User: What surface does this 63-residue minibinder cover on its target, the mitochondrial methylmalonic aciduria and homocystinuria type D protein of Trichoplax?

Target, possibly a single domain: MNNAPKDEAKPVKTVSVYTQTTKSPEEIKQAPVGSVECIVQQVPSYYHQSFMELFPSIRCEVGDLNVLTLCQRSKLDSSVYSEDMALEREQLLKNFISASMEIVSKLISAGYWANFIDPASGRAFLGTYCNNTFYETDERYRHLGFKIEDLGCCKAIIHRFWGTNVFVGSIFTDAPIDSPLLKNIFTEDVSKN

Starting binder: MSKELRELFEEVLERLKEEPDGPEKIAEEALEKAAKFRAFRGMSKEQAREIVEEILEALAKEQ

In silico complex, binder last:
Amino acid sequence: MNNAPKDEAKPVKTVSVYTQTTKSPEEIKQAPVGSVECIVQQVPSYYHQSFMELFPSIRCEVGDLNVLTLCQRSKLDSSVYSEDMALEREQLLKNFISASMEIVSKLISAGYWANFIDPASGRAFLGTYCNNTFYETDERYRHLGFKIEDLGCCKAIIHRFWGTNVFVGSIFTDAPIDSPLLKNIFTEDVSKN
Amino acid sequence: MSKELRELFEEVLERLKEEPDGPEKIAEEALEKAAKFRAFRGMSKEQAREIVEEILEALAKEQ
Repeated sequence: MNNAPKDEAKPVKTVSVYTQTTKSPEEIKQAPVGSVECIVQQVPSYYHQSFMELFPSIRCEVGDLNVLTLCQRSKLDSSVYSEDMALEREQLLKNFISASMEIVSKLISAGYWANFIDPASGRAFLGTYCNNTFYETDERYRHLGFKIEDLGCCKAIIHRFWGTNVFVGSIFTDAPIDSPLLKNIFTEDVSKN
Repeated sequence: MSKELRELFEEVLERLKEEPDGPEKIAEEALEKAAKFRAFRGMSKEQAREIVEEILEALAKEQ
């Protein structure tokens, strides 16, 4: 063990963020553990009402609904319980909430509505309590590019490249899908001096 | 709409630079004005404060 980990001599946490507009499928597939993929999609109109039930205080005031799905590549398999996996997922949860607060704040400052789902409760993080949930293993993720596998005793979400080595969370907004804001939501952070 | 909200927070940031010893009053006024916007509907006062603080921090970095 003659090498310190190369990327934390002094931990400036720089997380590589991958998007389909900035990276090829092969680059995303090869992203190292700890990488984040952000998938920006329009919610199909068929599911618009179903998703808006997660946010009753703003229902009927949102036109097109868009989702930013943040996928964190995890070291450990999310479908197999261990104490280490649980500790990893606690950190990934904190990462998601922190990133989501920053993203939502940017979207709101630009004049749009935005909220996200607390992965621990499956409920909207902001706003009035709502009993409707959208957990990481919710069947509706099948319409967002994921597979949901029923293991009998539990369900697992399957990332198209990373399998079950993933933590998935969702941010919802009415910011236009083709806007520079959504296309550059992460690049604007790194481009500012 | 977005122009109005951004202008609100830019004004708040300028006031904070000029009167750093009075940030709670300025923050409370910002929260009161922000609460009228659709994006803040249903948020608790604490949630709205966290969002406003994130926005102001981000705007300060743009300077």

Model: It covers a helix face bearing the target's Met101, Ser105, Ile108 and Ser109, along with loops around Ile58, Gly111 and Leu126. All structures and outcomes here are computed, with nothing measured. Each trial is compared with the incumbent, the best design so far.

User: What happens on changing the binder's isoleucine 55 to serine?

Model: Predicted affinity decreases sharply. Ile55, in the binder's third helix, rests against the target's Ser105, Ile108 and Ser109. The serine variant has no reliable placement, perhaps because this design depends on that nonpolar packing.

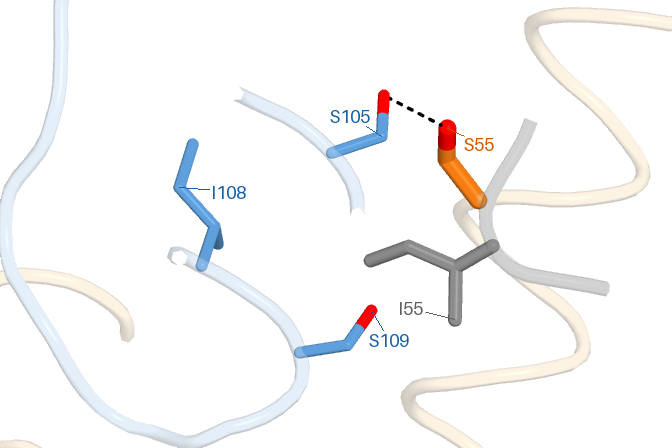
Isoleucine 55 to serine, with the old side chain gray, the new one orange, and target Ser105, Ile108 and Ser109 blue. Dashes in these pictures mark polar contacts in a single prediction; a bond that most other predictions lack is treated as absent in the text.

User: And alanine 39 to leucine?

Model: The calculation strongly disfavors it. This loop alanine sits against the target's Ile108, and the variant cannot be placed confidently. A larger, branched side chain may not fit there.

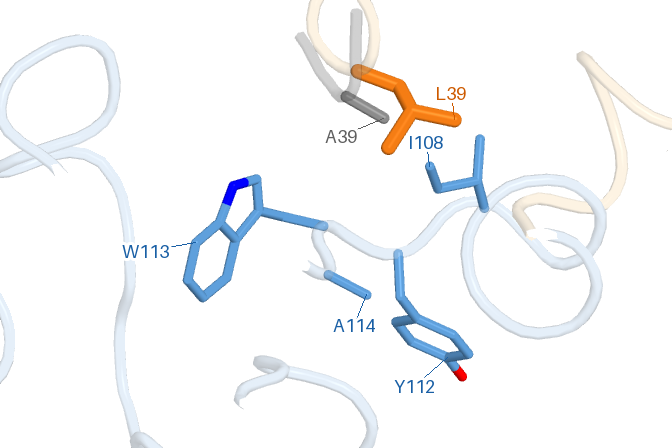
Alanine 39 to leucine, overlaid on the earlier pose, near target Ile108, Tyr112 and Trp113.

User: What about alanine 39 to aspartate?

Model: Predicted binding is much weaker, again without a dependable pose. Burying a charge against the target's nonpolar Ile108 is probably costly.

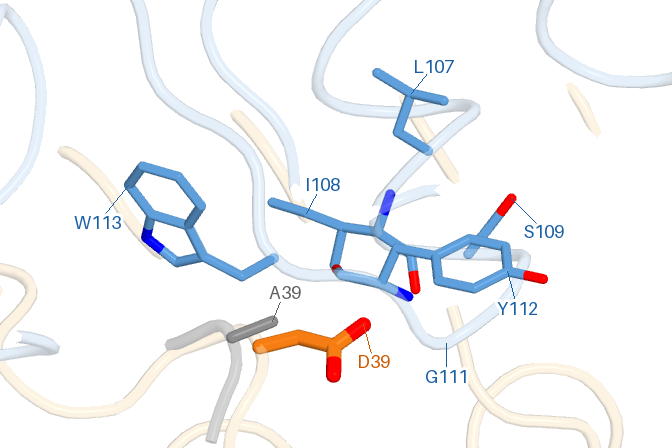
Alanine 39 to aspartate, overlaid on the earlier pose, near target Ile108, Gly111 and Tyr112.

User: How does glutamate 54 to aspartate fare?

Model: The modelled interface deteriorates. Glu54, in the binder's third helix, lies near the target's similarly charged Glu102. Aspartate keeps the charge and only grazes target Met101 and Ser105. New packing between binder Glu50 and target Met101 apparently does not compensate.

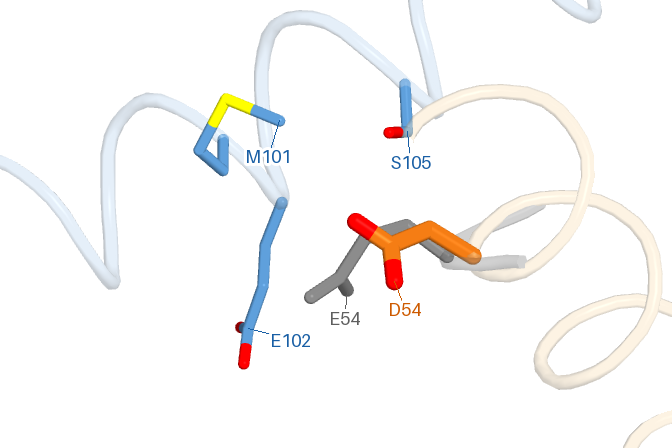
Glutamate 54 to aspartate, beside target Met101, Glu102 and Ser105.

User: And phenylalanine 40 to tyrosine with arginine 41 to leucine?

Model: The pair is predicted to be very harmful. In the binder's loop, Phe40 meets target Ile108, while Arg41 touches target Ser57 and forms a salt bridge with Glu61. No trustworthy pose emerges, and either the added hydroxyl or the lost charge could be responsible.

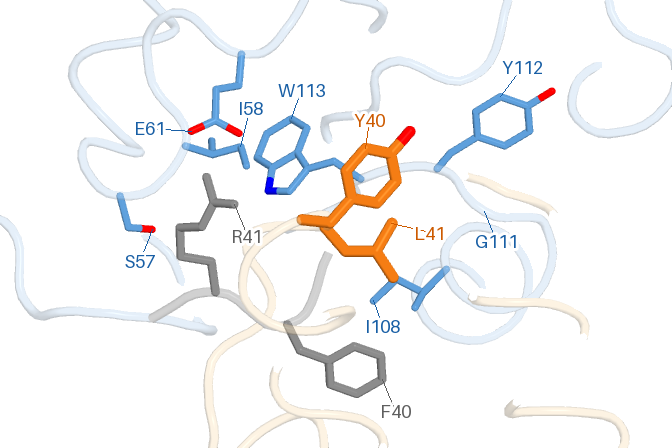
Phenylalanine 40 to tyrosine and arginine 41 to leucine, overlaid on the earlier pose, near target Ser57, Glu61 and Ile108.

User: What does glutamate 54 to leucine do?

Model: Predicted affinity increases, and this becomes the incumbent. Leucine packs against the target's Met101 and Ser105, and binder Glu50 also reaches that methionine. The likely benefit is nonpolar contact in place of repulsion from target Glu102.

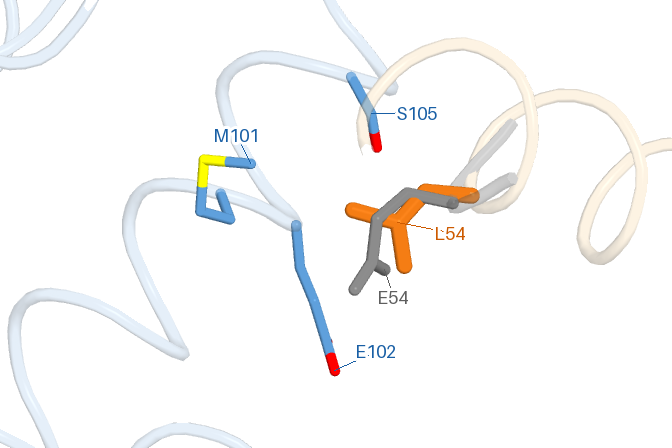
Glutamate 54 to leucine, beside target Met101, Glu102 and Ser105.

User: With Leu54 kept, what about isoleucine 51 to arginine plus isoleucine 55 to valine?

Model: Predicted binding is far weaker. These third-helix isoleucines together cover the target's Met101, Ser105 and Ser109, and the variant has no convincing placement. Burying a charge or shortening the packing side chain could explain it.

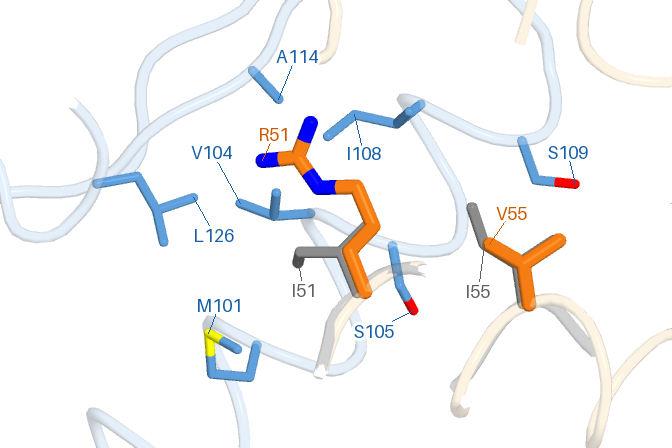
Isoleucine 51 to arginine and isoleucine 55 to valine, overlaid on the earlier pose, near target Met101, Ser105 and Ser109.

User: And leucine 5 to alanine?

Model: It is predicted to be harmless, and the incumbent stays. Leu5, in the binder's first helix, leans on target Ile108, whereas alanine just brushes Ile108, Ser109 and Gly111. That packing seems dispensable.

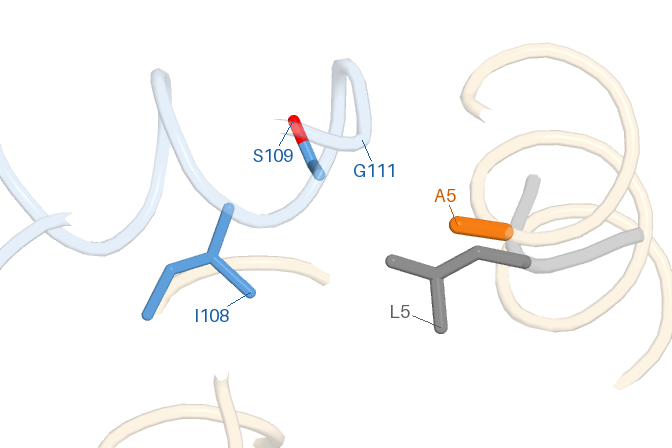
Leucine 5 to alanine, beside target Ile108, Ser109 and Gly111.

User: What of arginine 38 to glutamine with phenylalanine 40 to leucine?

Model: This trial is heavily disfavored by the calculation. The binder's loop residue Arg38 lies against target Ile58 and forms a salt bridge with Asp174. Glutamine lacks the charge, and leucine removes the ring that meets target Ile108. The pose becomes uncertain, and the effects cannot be separated.

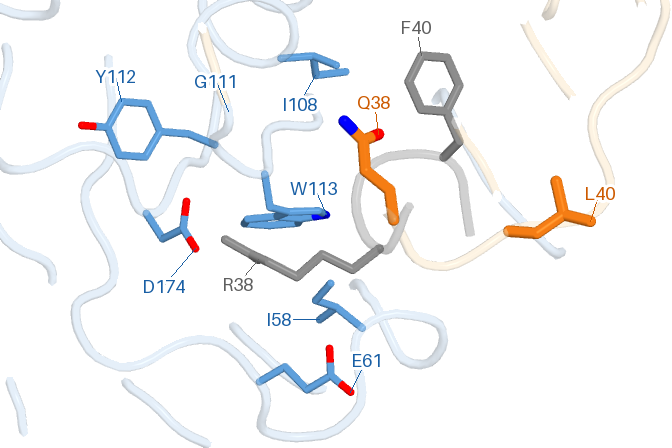
Arginine 38 to glutamine and phenylalanine 40 to leucine, overlaid on the earlier pose, near target Ile58, Ile108 and Asp174.

User: How about glutamine 47 to arginine?

Model: Predicted affinity is essentially unchanged, so glutamine stays. From the third helix, it hydrogen-bonds to the backbone of target Phe125 and Gly127 and touches Leu126. Arginine loses those bonds but lies along Phe125 and Leu126, which may compensate.

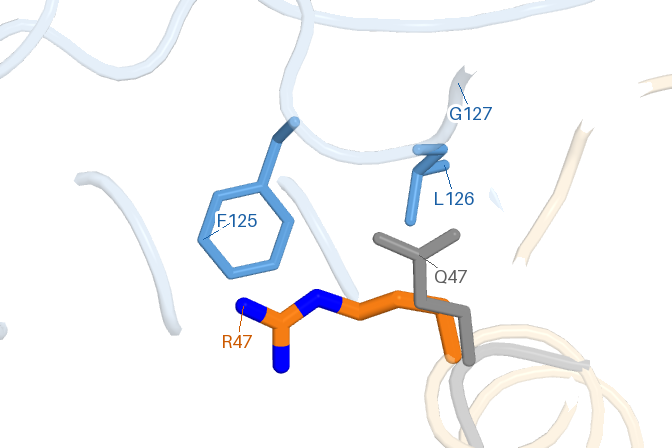
Glutamine 47 to arginine, beside target Phe125, Leu126 and Gly127.

User: And glutamine 47 to tyrosine?

Model: The modelled interface deteriorates greatly. Like arginine, tyrosine trades the hydrogen bonds for packing against target Phe125 and Leu126, so the contacts do not explain the difference. Its rigid ring may be harder to accommodate.

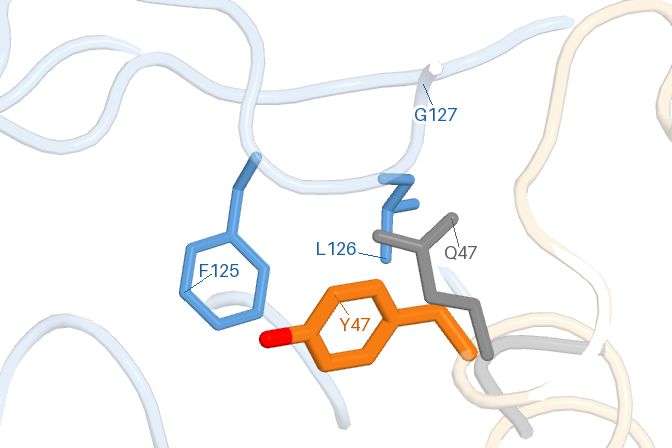
Glutamine 47 to tyrosine, beside target Phe125, Leu126 and Gly127.

User: What about phenylalanine 40 to leucine with isoleucine 55 to valine?

Model: Predicted affinity decreases steeply, with no reliable pose. Both replacements stay nonpolar but shrink side chains that meet the target's Ile108, Ser105 and Ser109. Shape probably matters at one or both positions.

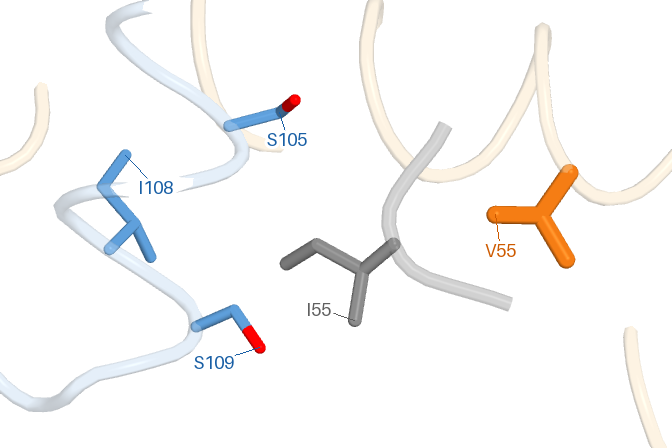
Isoleucine 55 to valine, overlaid on the earlier pose, near target Ser105, Ile108 and Ser109.

User: And isoleucine 51 to lysine alone?

Model: It is predicted to be severely harmful. Isoleucine nestles against target Met101 and Ser105, while the lysine variant cannot be positioned with confidence. This largely nonpolar patch seems to reject a charge.

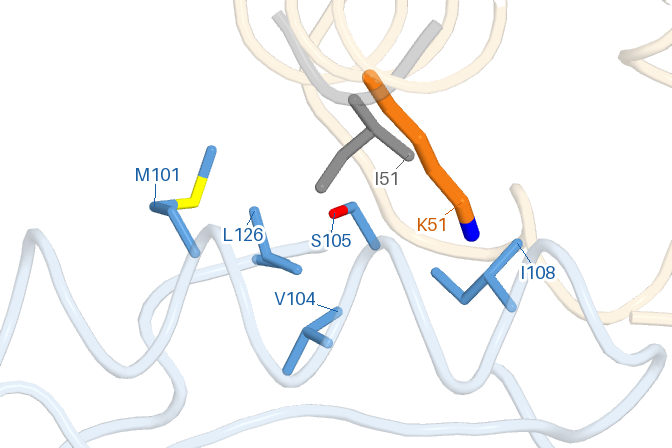
Isoleucine 51 to lysine, overlaid on the earlier pose, near target Met101, Val104 and Ser105.

User: What follows from alanine 39 to methionine with glutamate 50 to arginine?

Model: Predicted binding is about the same, and neither is kept. Methionine extends alanine's contact with target Ile108 to Gly111 and Tyr112, while arginine, like glutamate, touches target Met101. Binder Leu5 and Ile51 gain contact with target Ser109 and Ile108, respectively. Flexible methionine may fit where branched leucine does not, though other binder residues also differ between those trials.

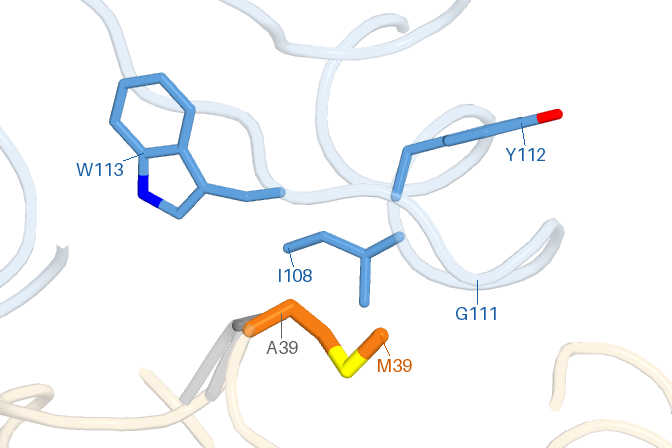
Alanine 39 to methionine, beside target Ile108, Gly111 and Tyr112.

User: And glutamate 50 to alanine with isoleucine 51 to lysine?

Model: The calculation disfavors this by a wide margin. Both original side chains touch target Met101, and the variant finds no credible placement. Lysine alone has a similar effect, making it the likely cause.

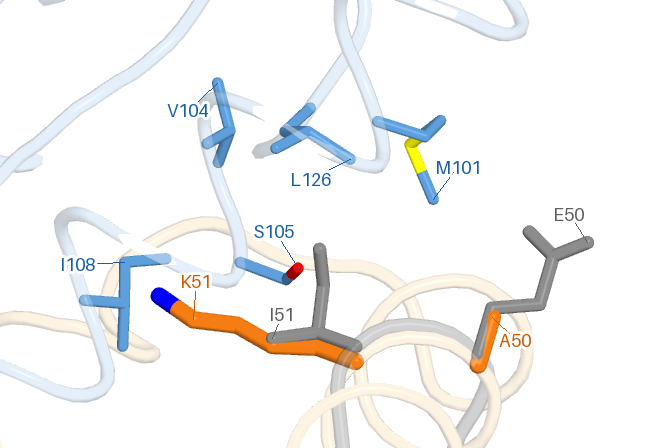
Glutamate 50 to alanine and isoleucine 51 to lysine, overlaid on the earlier pose, near target Met101, Ser105 and Leu126.

User: How about methionine 1 to proline with isoleucine 55 to serine?

Model: Predicted binding is stronger, and both replacements enter the incumbent. At the binder's tip, methionine only skims target Gly111, whereas proline rests on Tyr112. Serine keeps contact with target Ser109 and hydrogen-bonds to the backbone of Ser105.

The binder's Ser2 and Arg6 also gain hydrogen bonds to the target backbone at Gly111 and Ser109, and its Phe9 takes over from Leu5 against target Ile108. Since Ser55 alone is strongly disfavored in the starting design, it may need Pro1, Leu54 or both. Neither new replacement can take sole credit.

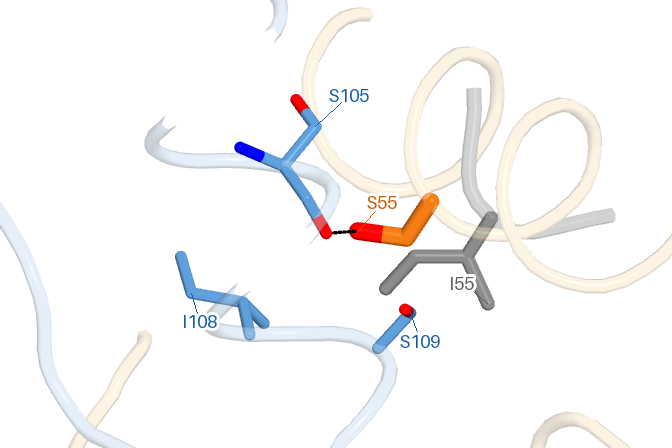
Isoleucine 55 to serine, beside target Ser105, Ile108 and Ser109.

User: From there, what about arginine 6 to lysine with phenylalanine 9 to valine?

Model: The modelled interface deteriorates badly. In the binder's first helix, Arg6 bonds to the backbone of target Ser109 and touches Ala110, while Phe9 covers target Ile108 and Ser109. Lysine scarcely reaches Ser109, and valine makes no consistent contact.

Binder Leu5 moves against target Ile108 and Ser109, binder Ile51 swaps target Leu126 for Ser105, and binder Ser55 loses target Ser109. The shorter side chains probably lack the reach, though their shares are unresolved.

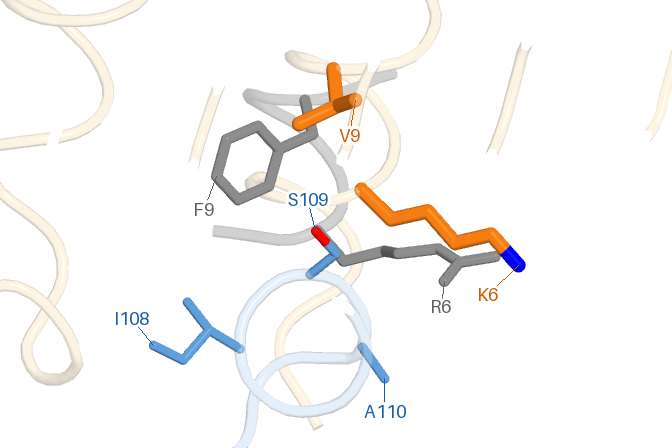
Arginine 6 to lysine and phenylalanine 9 to valine, beside target Ile108, Ser109 and Ala110.

User: And isoleucine 51 to valine?

Model: The replacement is predicted to be harmless but brings no clear gain, so isoleucine stays. Valine gives up target Met101 while keeping Ile108 and Leu126, suggesting that a smaller nonpolar side chain suffices.

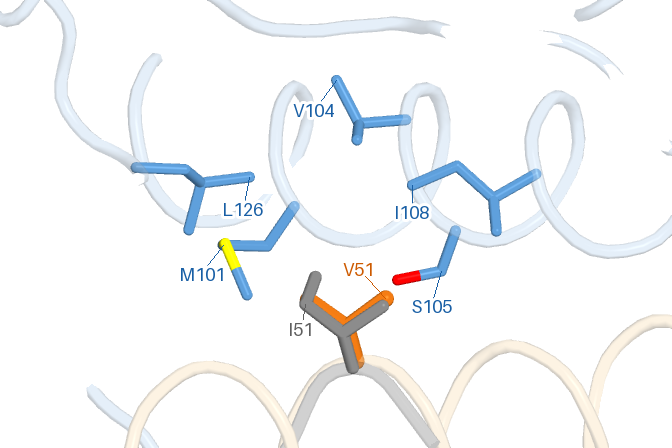
Isoleucine 51 to valine, beside target Met101, Ile108 and Leu126.

User: Which design comes out best overall?

Model: The calculation favors the one with Pro1, Leu54 and Ser55 far above the start, and its predicted interface is confident.

Its sequence is: PSKELRELFEEVLERLKEEPDGPEKIAEEALEKAAKFRAFRGMSKEQAREIVELSLEALAKEQ

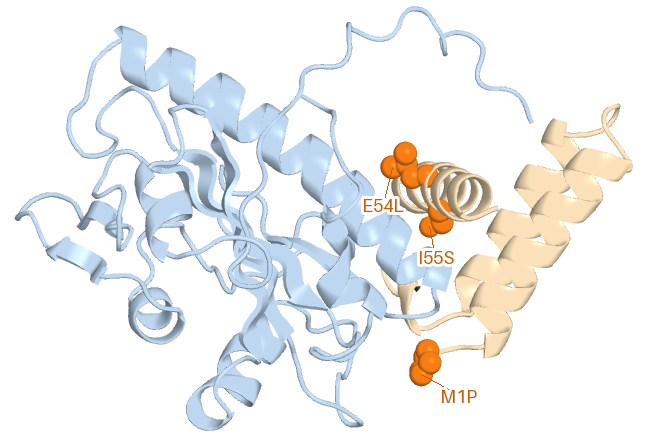
The final complex, with the target pale blue, the binder pale orange, and side chains that differ from the start as orange spheres.

User: So what does this target want from a binder?

Model: The predictions favor nonpolar cover over the target's Met101, Ile108 and Leu126, edged with hydrogen bonds to its backbone. On the binder, that means isoleucine or valine at 51, leucine at 54, and alanine or possibly methionine at 39, with glutamine or arginine at 47.

They also favor keeping the binder's aromatic Phe9 and Phe40 against target Ile108, its Arg38 by target Asp174, and its Arg6 and Arg41, although that evidence comes from paired replacements. Serine at 55 is favored in the company of Pro1 and Leu54; otherwise isoleucine looks safer.

The calculation argues against positive charge at binder position 51, an acid at 54, leucine or aspartate at 39, and tyrosine at 47.